# Recognition of a DUF1476 protein by a nanobody

The chemical problem at this site is to cover greasy side chains on a largely helical surface while satisfying the charges and backbone groups between them. Burying a polar group without a partner can cost more than burying its nonpolar neighbor repays. The target is a DUF1476 domain-containing protein from Alphaproteobacteria, possibly a single domain of it, and the binder is a 115-residue nanobody.

Target sequence: MSDIFRQKEAAEEAKAAQDDTRRFRQHVAMMRHFGRMIDEECGRPTTDLAEKLADIAVMHGLKGDVMAQLRPVIDASQVSIAEPRLHELLGQARREAGL

Starting nanobody: QVQLQESGGGLVQAGGSLRLSCAASGSSVSENPVTWYRQAPGKQREWVATMYADGRKYYASSVEGRFTLSRDNAKNTVYLQMNSLKPEDTAVYYCNLFEDGKSYWGQGTQVTVSS

Here is the predicted structure of the unmutated complex.
Amino acid sequence: MSDIFRQKEAAEEAKAAQDDTRRFRQHVAMMRHFGRMIDEECGRPTTDLAEKLADIAVMHGLKGDVMAQLRPVIDASQVSIAEPRLHELLGQARREAGL
Amino acid sequence: QVQLQESGGGLVQAGGSLRLSCAASGSSVSENPVTWYRQAPGKQREWVATMYADGRKYYASSVEGRFTLSRDNAKNTVYLQMNSLKPEDTAVYYCNLFEDGKSYWGQGTQVTVSS
């Protein structure tokens, strides 16, 4: 009986860890898509912001307000995109990443 | 001045193991995220794994189950244990430390996996 309960607990913990890892990878993909969309809309090399934003997702992590955390990197790249459009692109990137 | 030095690379047969080290000075691996990247000839740099200050670890799908991060705070070093190595793992491995919005890179260590 106790071995069966431990097996169930271990399986639930393993699934939660797998889900956490999958979600993390989806956020990295979302950032890469978002950066690519910005690059394309601004006529930039399509790997410039795509890779910079993906790097932020893996190096720093993203918690809370995603746009606020990305704003300094986007501003440093000197792109000219209106705020409502940036939010629209982020939403598209979220959908492409399966979030 | 933040400096990182990778070591532990080399030539190994497929199925073998290597442990890479990333020794840091001028910054703390216990307080800042440390990330491993790799780059094979003619390919784009690829994220491999990241350890956060709180101990959470994440791996690329291509290496999950085979590679394991650990760290020794007293030696200010992060390790990447690489098991069940495949020829496609052949690359220069770089570590990165991210502190205050800035990336610091090591010089890289070559890993070559022969079939």

Structures here are modelled rather than measured, and computation likewise decides whether a replacement strengthens binding, weakens it or leaves it alone. Numbering runs sequentially along each chain, without an antibody scheme.

At the outset, the nanobody's CDR2 lies against target F24 and V58, while CDR1, CDR3 and the framework surround target M59. Framework R45 and E64 form salt bridges with target D55 and R25, respectively. Each mutant is made from the best design so far and compared with it. Replacements are always in the nanobody, and residues on the other side are marked as the target's.

Mutant 1. Y58→K + F98→N. In CDR2, Y58 rests on target D20, T21 and F24 and hydrogen-bonds to that aspartate; in CDR3, F98 covers target I56, M59 and H60. The result is a large predicted loss, with no reliable pose. Trading two rings for polar side chains probably sacrifices nonpolar contact.

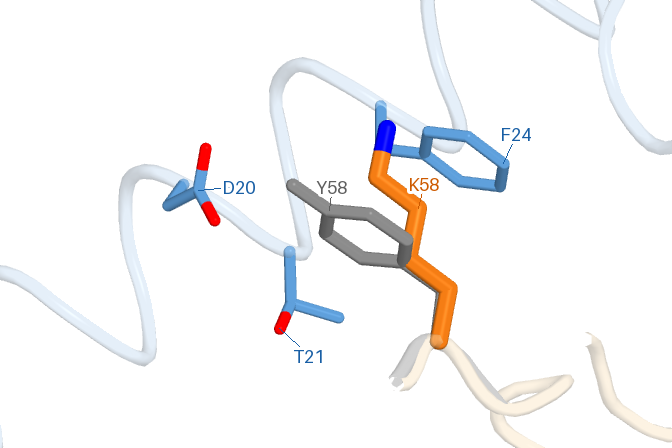
Y58→K overlaid on the earlier pose near target D20, T21 and F24, with the old side chain gray, the new one orange and target residues blue. Dashes in these pictures mark polar contacts in a single prediction; only those that persist from model to model count as bonds in the text.

Mutant 2. S28→T + D100→G. Neither S28 in CDR1 nor D100 in CDR3 has a lasting target contact. Predicted binding is essentially unchanged, and the starting design stays. The new residues also remain clear of the target, which probably explains the tolerance.

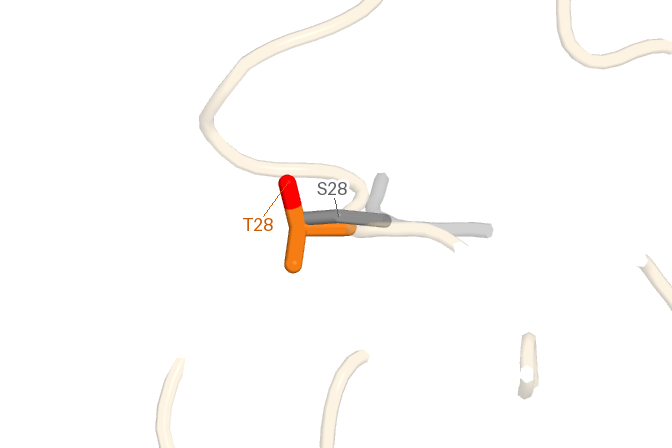
S28→T, with no target residue near enough to draw.

Mutant 3. Y58→R + S103→L. Y58 lies on target D20, T21 and F24, while S103 in CDR3 only grazes target M59. This pair is predicted to diminish binding sharply, leaving no dependable complex. Arginine could in principle pair with the aspartate, but its flexible chain may be a poor substitute for a ring.

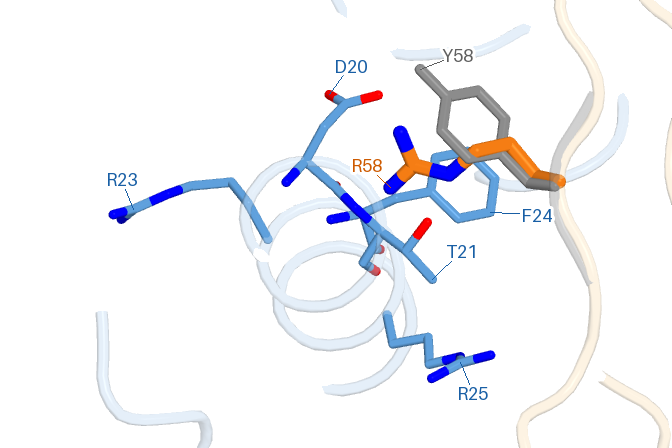
Y58→R overlaid on the earlier pose near target D20, T21, R23, F24 and R25.

Mutant 4. T50→G + Y52→Q. Both CDR2 residues hydrogen-bond to the backbone of target V58; Y52 also bonds to the backbone of target A57 and touches target F24, H60 and G61. A large predicted loss follows, and the pose becomes uncertain. Glycine cannot supply threonine's hydroxyl, a plausible cost, though the glutamine may contribute.

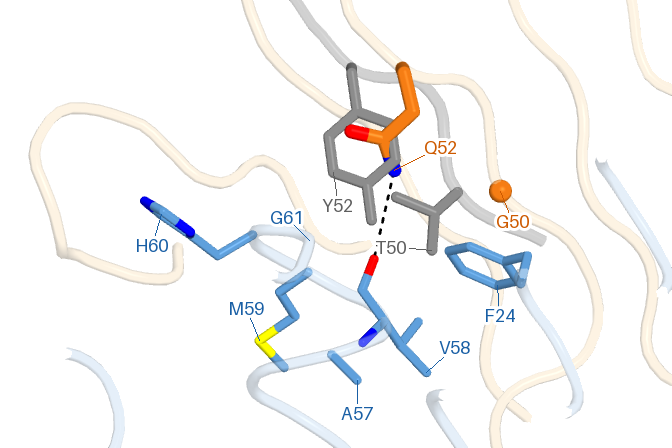
Y52→Q and T50→G near target F24 and A57 through G61.

Mutant 5. T35→E + R56→T. T35 in CDR1 brushes target V58 and M59, and R56 in CDR2 sits near the like charge of target K63. The mutant is predicted to diminish binding greatly and has no settled pose. Any relief of repulsion may be outweighed by placing a carboxylate beside nonpolar side chains.

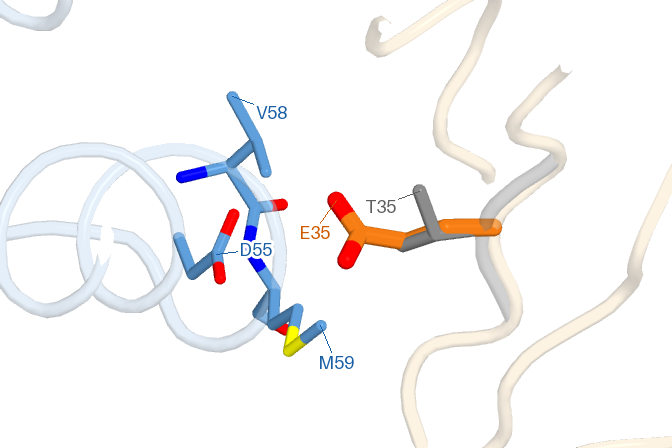
T35→E overlaid on the earlier pose near target D55, V58 and M59.

Mutant 6. T35→N + Y58→R. The threonine lightly touches target V58 and M59; the tyrosine covers target D20, T21 and F24. The predicted loss is large, without a trustworthy pose. Arginine is shared with mutant 3, which casts suspicion on it, but the asparagine is not cleared.

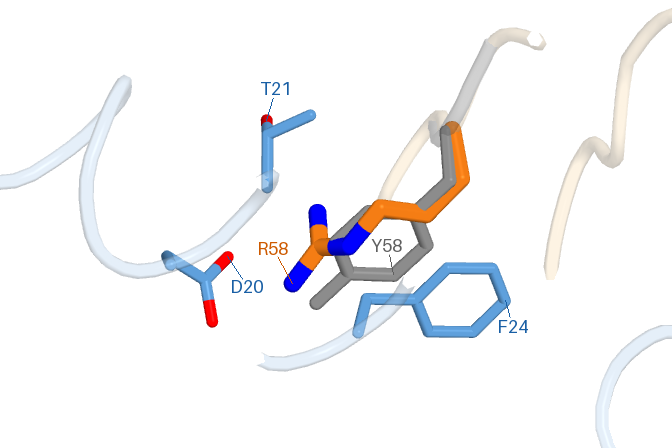
Y58→R overlaid on the earlier pose near target D20, T21 and F24.

Mutant 7. Y58→V + N96→S. Y58 spans target D20, T21 and F24, and N96 in CDR3 leans on target M59. Together the replacements bring a steep predicted loss, and no convincing complex forms. Both shorten a contacting side chain and could leave gaps.

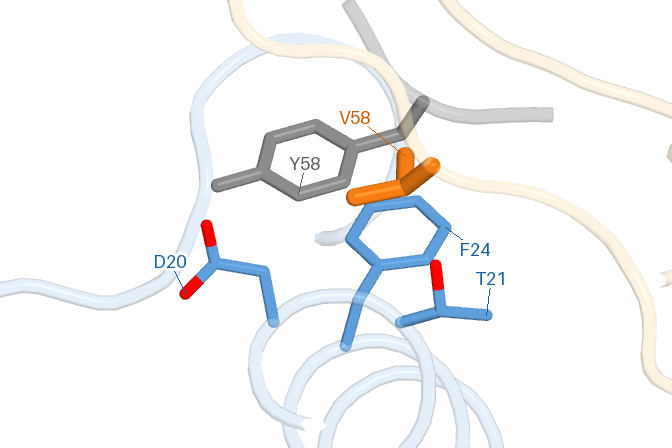
Y58→V near target D20, T21 and F24.

Mutant 8. Y52→E + K102→R. Y52 meets target F24, H60 and G61 and the backbone of target A57 and V58; K102 in CDR3 has no regular partner. A large predicted loss leaves the pose unresolved. Glutamate is the likelier cause, since its charge would face backbone carbonyls and a nonpolar ring.

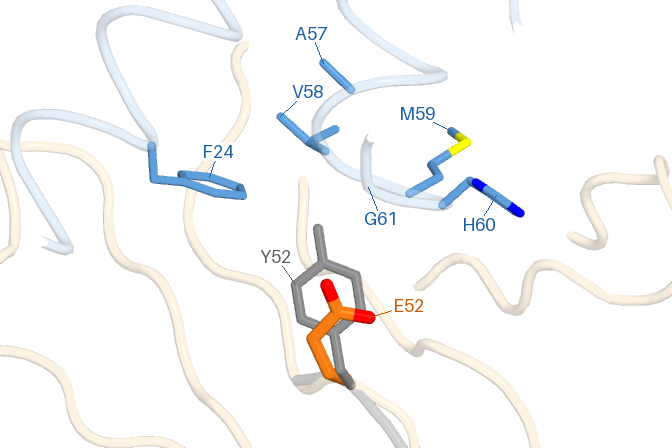
Y52→E overlaid on the earlier pose near target F24 and A57 through G61.

Mutant 9. Y52→P + F98→Y. Y52 has the same ring contacts and backbone hydrogen bonds, while F98 touches target I56, M59 and H60. The pair is predicted to boost binding, and both replacements are carried forward. P52 makes no lasting contact, and Y98 keeps target M59 and H60. Elsewhere, T35 now hydrogen-bonds to the backbone of target V58, W47 reaches target R25, and the backbone of Y59 bonds to target T21. R56 no longer crowds target K63, and Y58 loses its hydrogen bond to target D20. Compact proline may let the surfaces settle differently without introducing a polar group, as glutamine and glutamate do, but its effect cannot be separated from that of Y98.

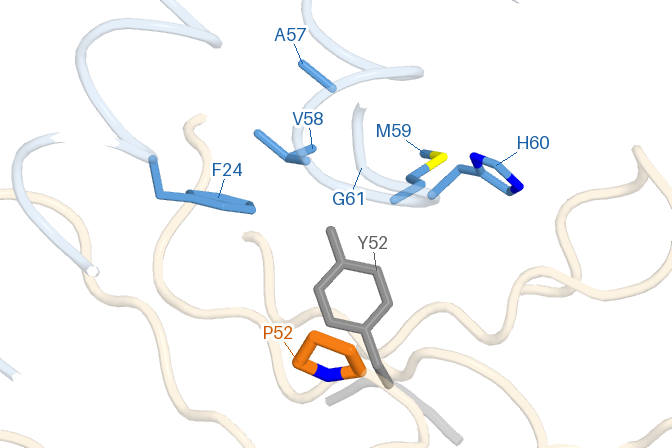
Y52→P near target F24 and A57 through G61.

Mutant 10. K57→N + Y59→R. In CDR2, K57 skims target T21, and the backbone of Y59 hydrogen-bonds to target T21 and R25. The outcome is a large predicted loss. N57 has no steady contact, and R59 keeps only the bond to target R25. T35 loses its hydrogen bond, and framework S61 its contact with target R25. The new side chains may shift the loop enough to disturb these neighbors.

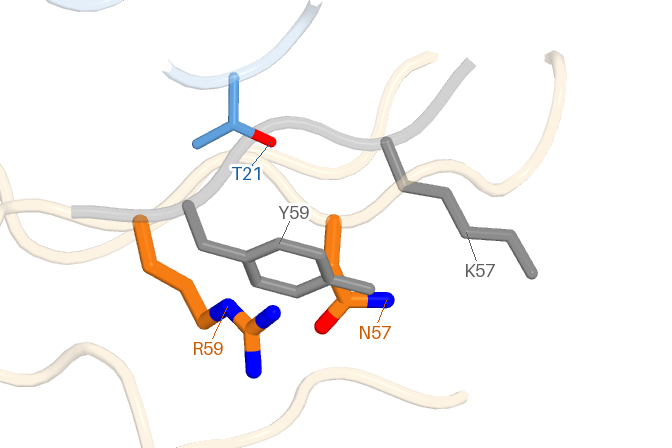
Y59→R and K57→N near target T21.

Mutant 11. P33→E + Y58→F. P33 in CDR1 rests on target M59, and Y58 on target D20, T21 and F24. The replacements are predicted to diminish binding severely, with no credible pose. Phenylalanine removes only a hydroxyl that no longer bonds to the target, so the charge beside methionine is the stronger suspect.

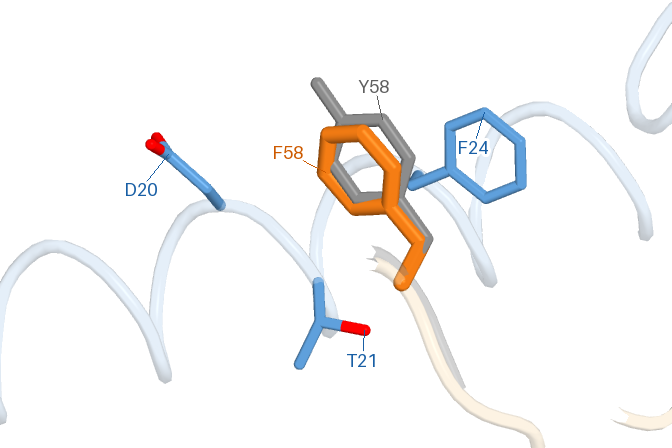
Y58→F overlaid on the earlier pose near target D20, T21 and F24.

Mutant 12. Y58→L + Y98→E. The first ring covers target D20, T21 and F24, the second target M59 and H60. Here the predicted loss is large and the pose indeterminate. Leucine lacks a flat face, and glutamate, like asparagine earlier, is probably too polar to cover methionine.

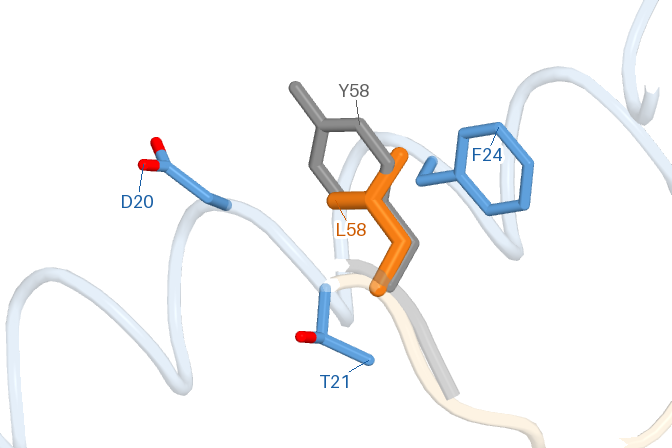
Y58→L near target D20, T21 and F24.

Mutant 13. T35→S + N96→F. T35 hydrogen-bonds to the backbone of target V58, and N96 touches target M59. A heavy predicted loss results, with no secure pose. Serine retains a hydroxyl but lacks the methyl that may orient it, while phenylalanine may not fit the space that asparagine fills.

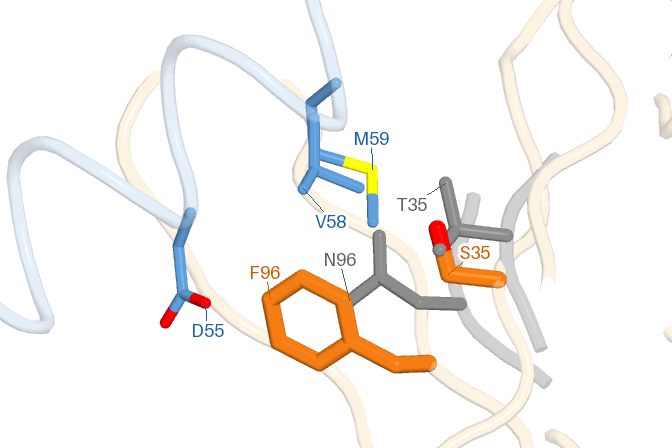
N96→F and T35→S near target D55, V58 and M59.

Mutant 14. P33→W + T50→L. P33 contacts target M59, and T50 bonds to the backbone of target V58. This combination is predicted to diminish binding greatly, and no firm pose emerges. Leucine cannot make the hydrogen bond, and tryptophan may be too bulky.

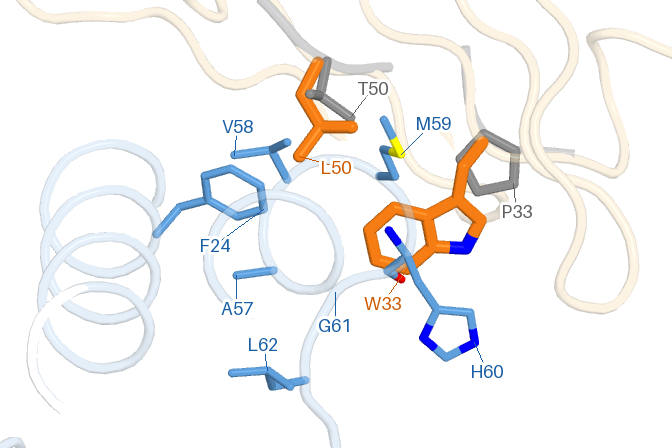
P33→W and T50→L overlaid on the earlier pose near target F24 and A57 through L62.

Mutant 15. T35→I + Y58→V. T35 bonds to the backbone of target V58, while Y58 lies across target D20, T21 and F24. The predicted loss is large, with no reliable arrangement. Both side chains are now branched and nonpolar, which probably cannot make up for a missing hydroxyl and ring.

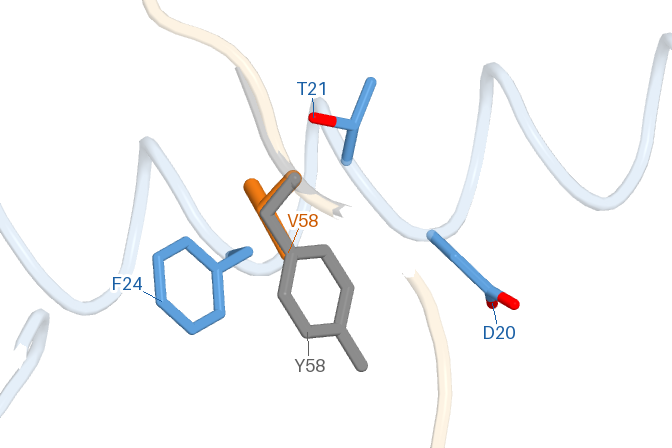
Y58→V overlaid on the earlier pose near target D20, T21 and F24.

Mutant 16. Y58→A + Y98→L. These tyrosines cover, respectively, target D20, T21 and F24, and target M59 and H60. Replacing them gives a large predicted loss and an undefined pose. Alanine presumably leaves a hollow, so this says little about leucine alone.

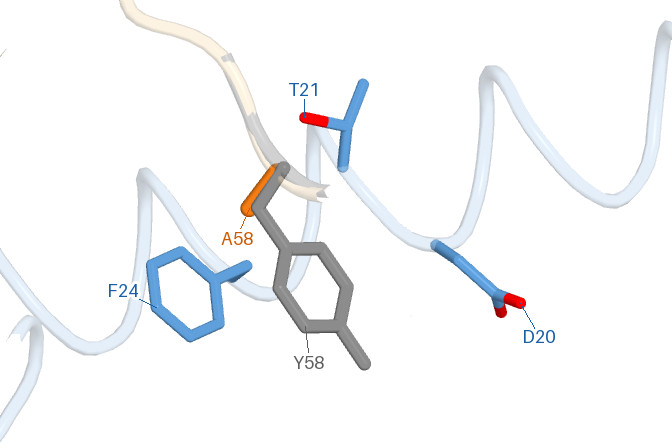
Y58→A overlaid on the earlier pose near target D20, T21 and F24.

Mutant 17. T50→F + Y59→R. T50 bonds to the backbone of target V58, and the backbone of Y59 to target T21 and R25. The pair is predicted to diminish binding sharply, leaving the pose in doubt. Phenylalanine replaces a hydroxyl with bulk, and the arginine also figures in the loss of mutant 10, so either could be responsible.

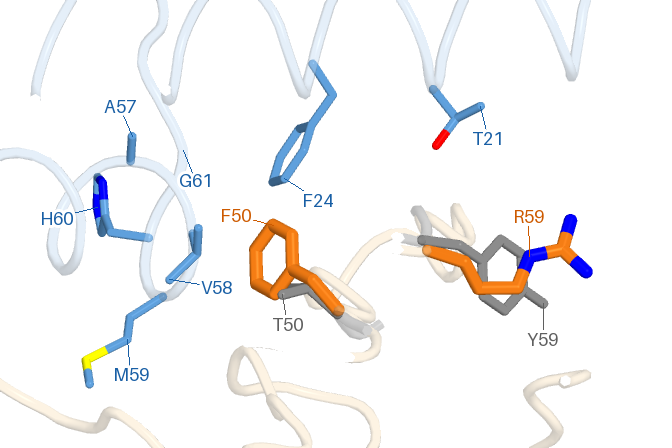
T50→F and Y59→R overlaid on the earlier pose near target T21, F24 and A57 through G61.

Mutant 18. P33→F + Y98→M. P33 touches target M59, and Y98 touches target M59 and H60. The result is a predicted gain, and both replacements are kept. F33 extends over target M59, H60 and G61, while M98 contacts only target M59. Y37 also gains contact with target V58, and T50 with target F24. The ring may take over coverage of the histidine as flexible methionine makes room, though neither replacement is tested alone.

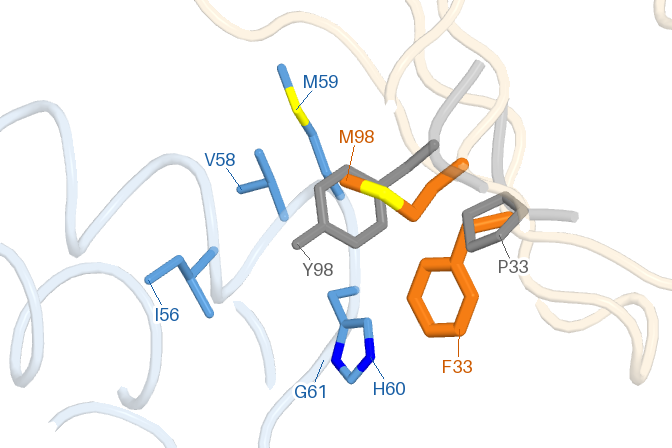
P33→F and Y98→M near target I56 and V58 through G61.

Mutant 19. F33→W + T35→G. F33 covers target M59, H60 and G61, and T35 bonds to the backbone of target V58. A large predicted loss follows, without a dependable pose. Glycine forfeits the hydrogen bond, and tryptophan may overfill a space that accepts phenylalanine.

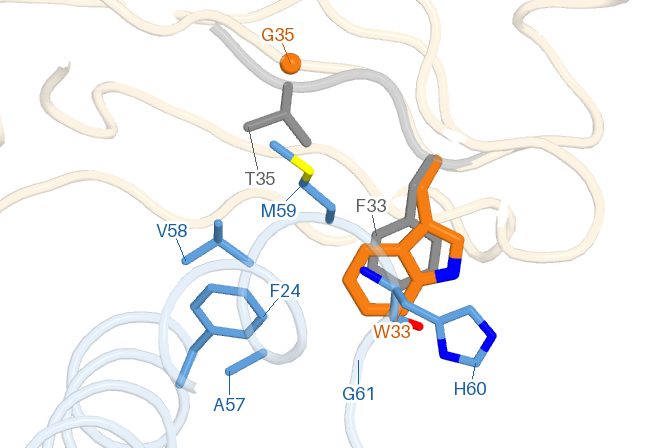
F33→W and T35→G overlaid on the earlier pose near target F24 and A57 through G61.

The best design overall is mutant 18, which differs from the start by P33→F + Y52→P + F98→M. It shows a predicted gain over the starting nanobody, and its interface is modelled with confidence.

Final nanobody: QVQLQESGGGLVQAGGSLRLSCAASGSSVSENFVTWYRQAPGKQREWVATMPADGRKYYASSVEGRFTLSRDNAKNTVYLQMNSLKPEDTAVYYCNLMEDGKSYWGQGTQVTVSS

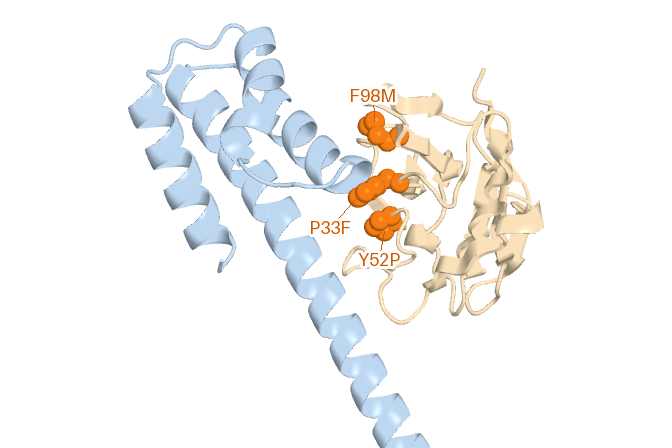
The whole final complex, with the target pale blue, the nanobody pale orange and side chains that differ from the start as orange spheres.

The predictions favor a close-fitting, largely nonpolar enclosure for target M59, built from nanobody F33, Y37, N96, M98 and W105. Phenylalanine suits position 33, and methionine or an aromatic ring suits 98. Small hydroxyl-bearing side chains, the threonines at 35 and 50, satisfy the backbone of target V58. W47 and Y58 cover target F24, while position 52 accepts proline and needs no direct contact. The backbone of Y59 bonds to target T21 and R25. The salt bridges from R45 to target D55 and from E64 to target R25 persist, though neither is tested.

The predictions disfavor carboxylates beside target V58 and M59, tryptophan at 33, glutamine or glutamate at 52, arginine at 59, and replacement of T35, T50, Y58 or N96. Since every mutant carries two replacements, these preferences are inferred from recurring patterns, and none isolates a single side chain.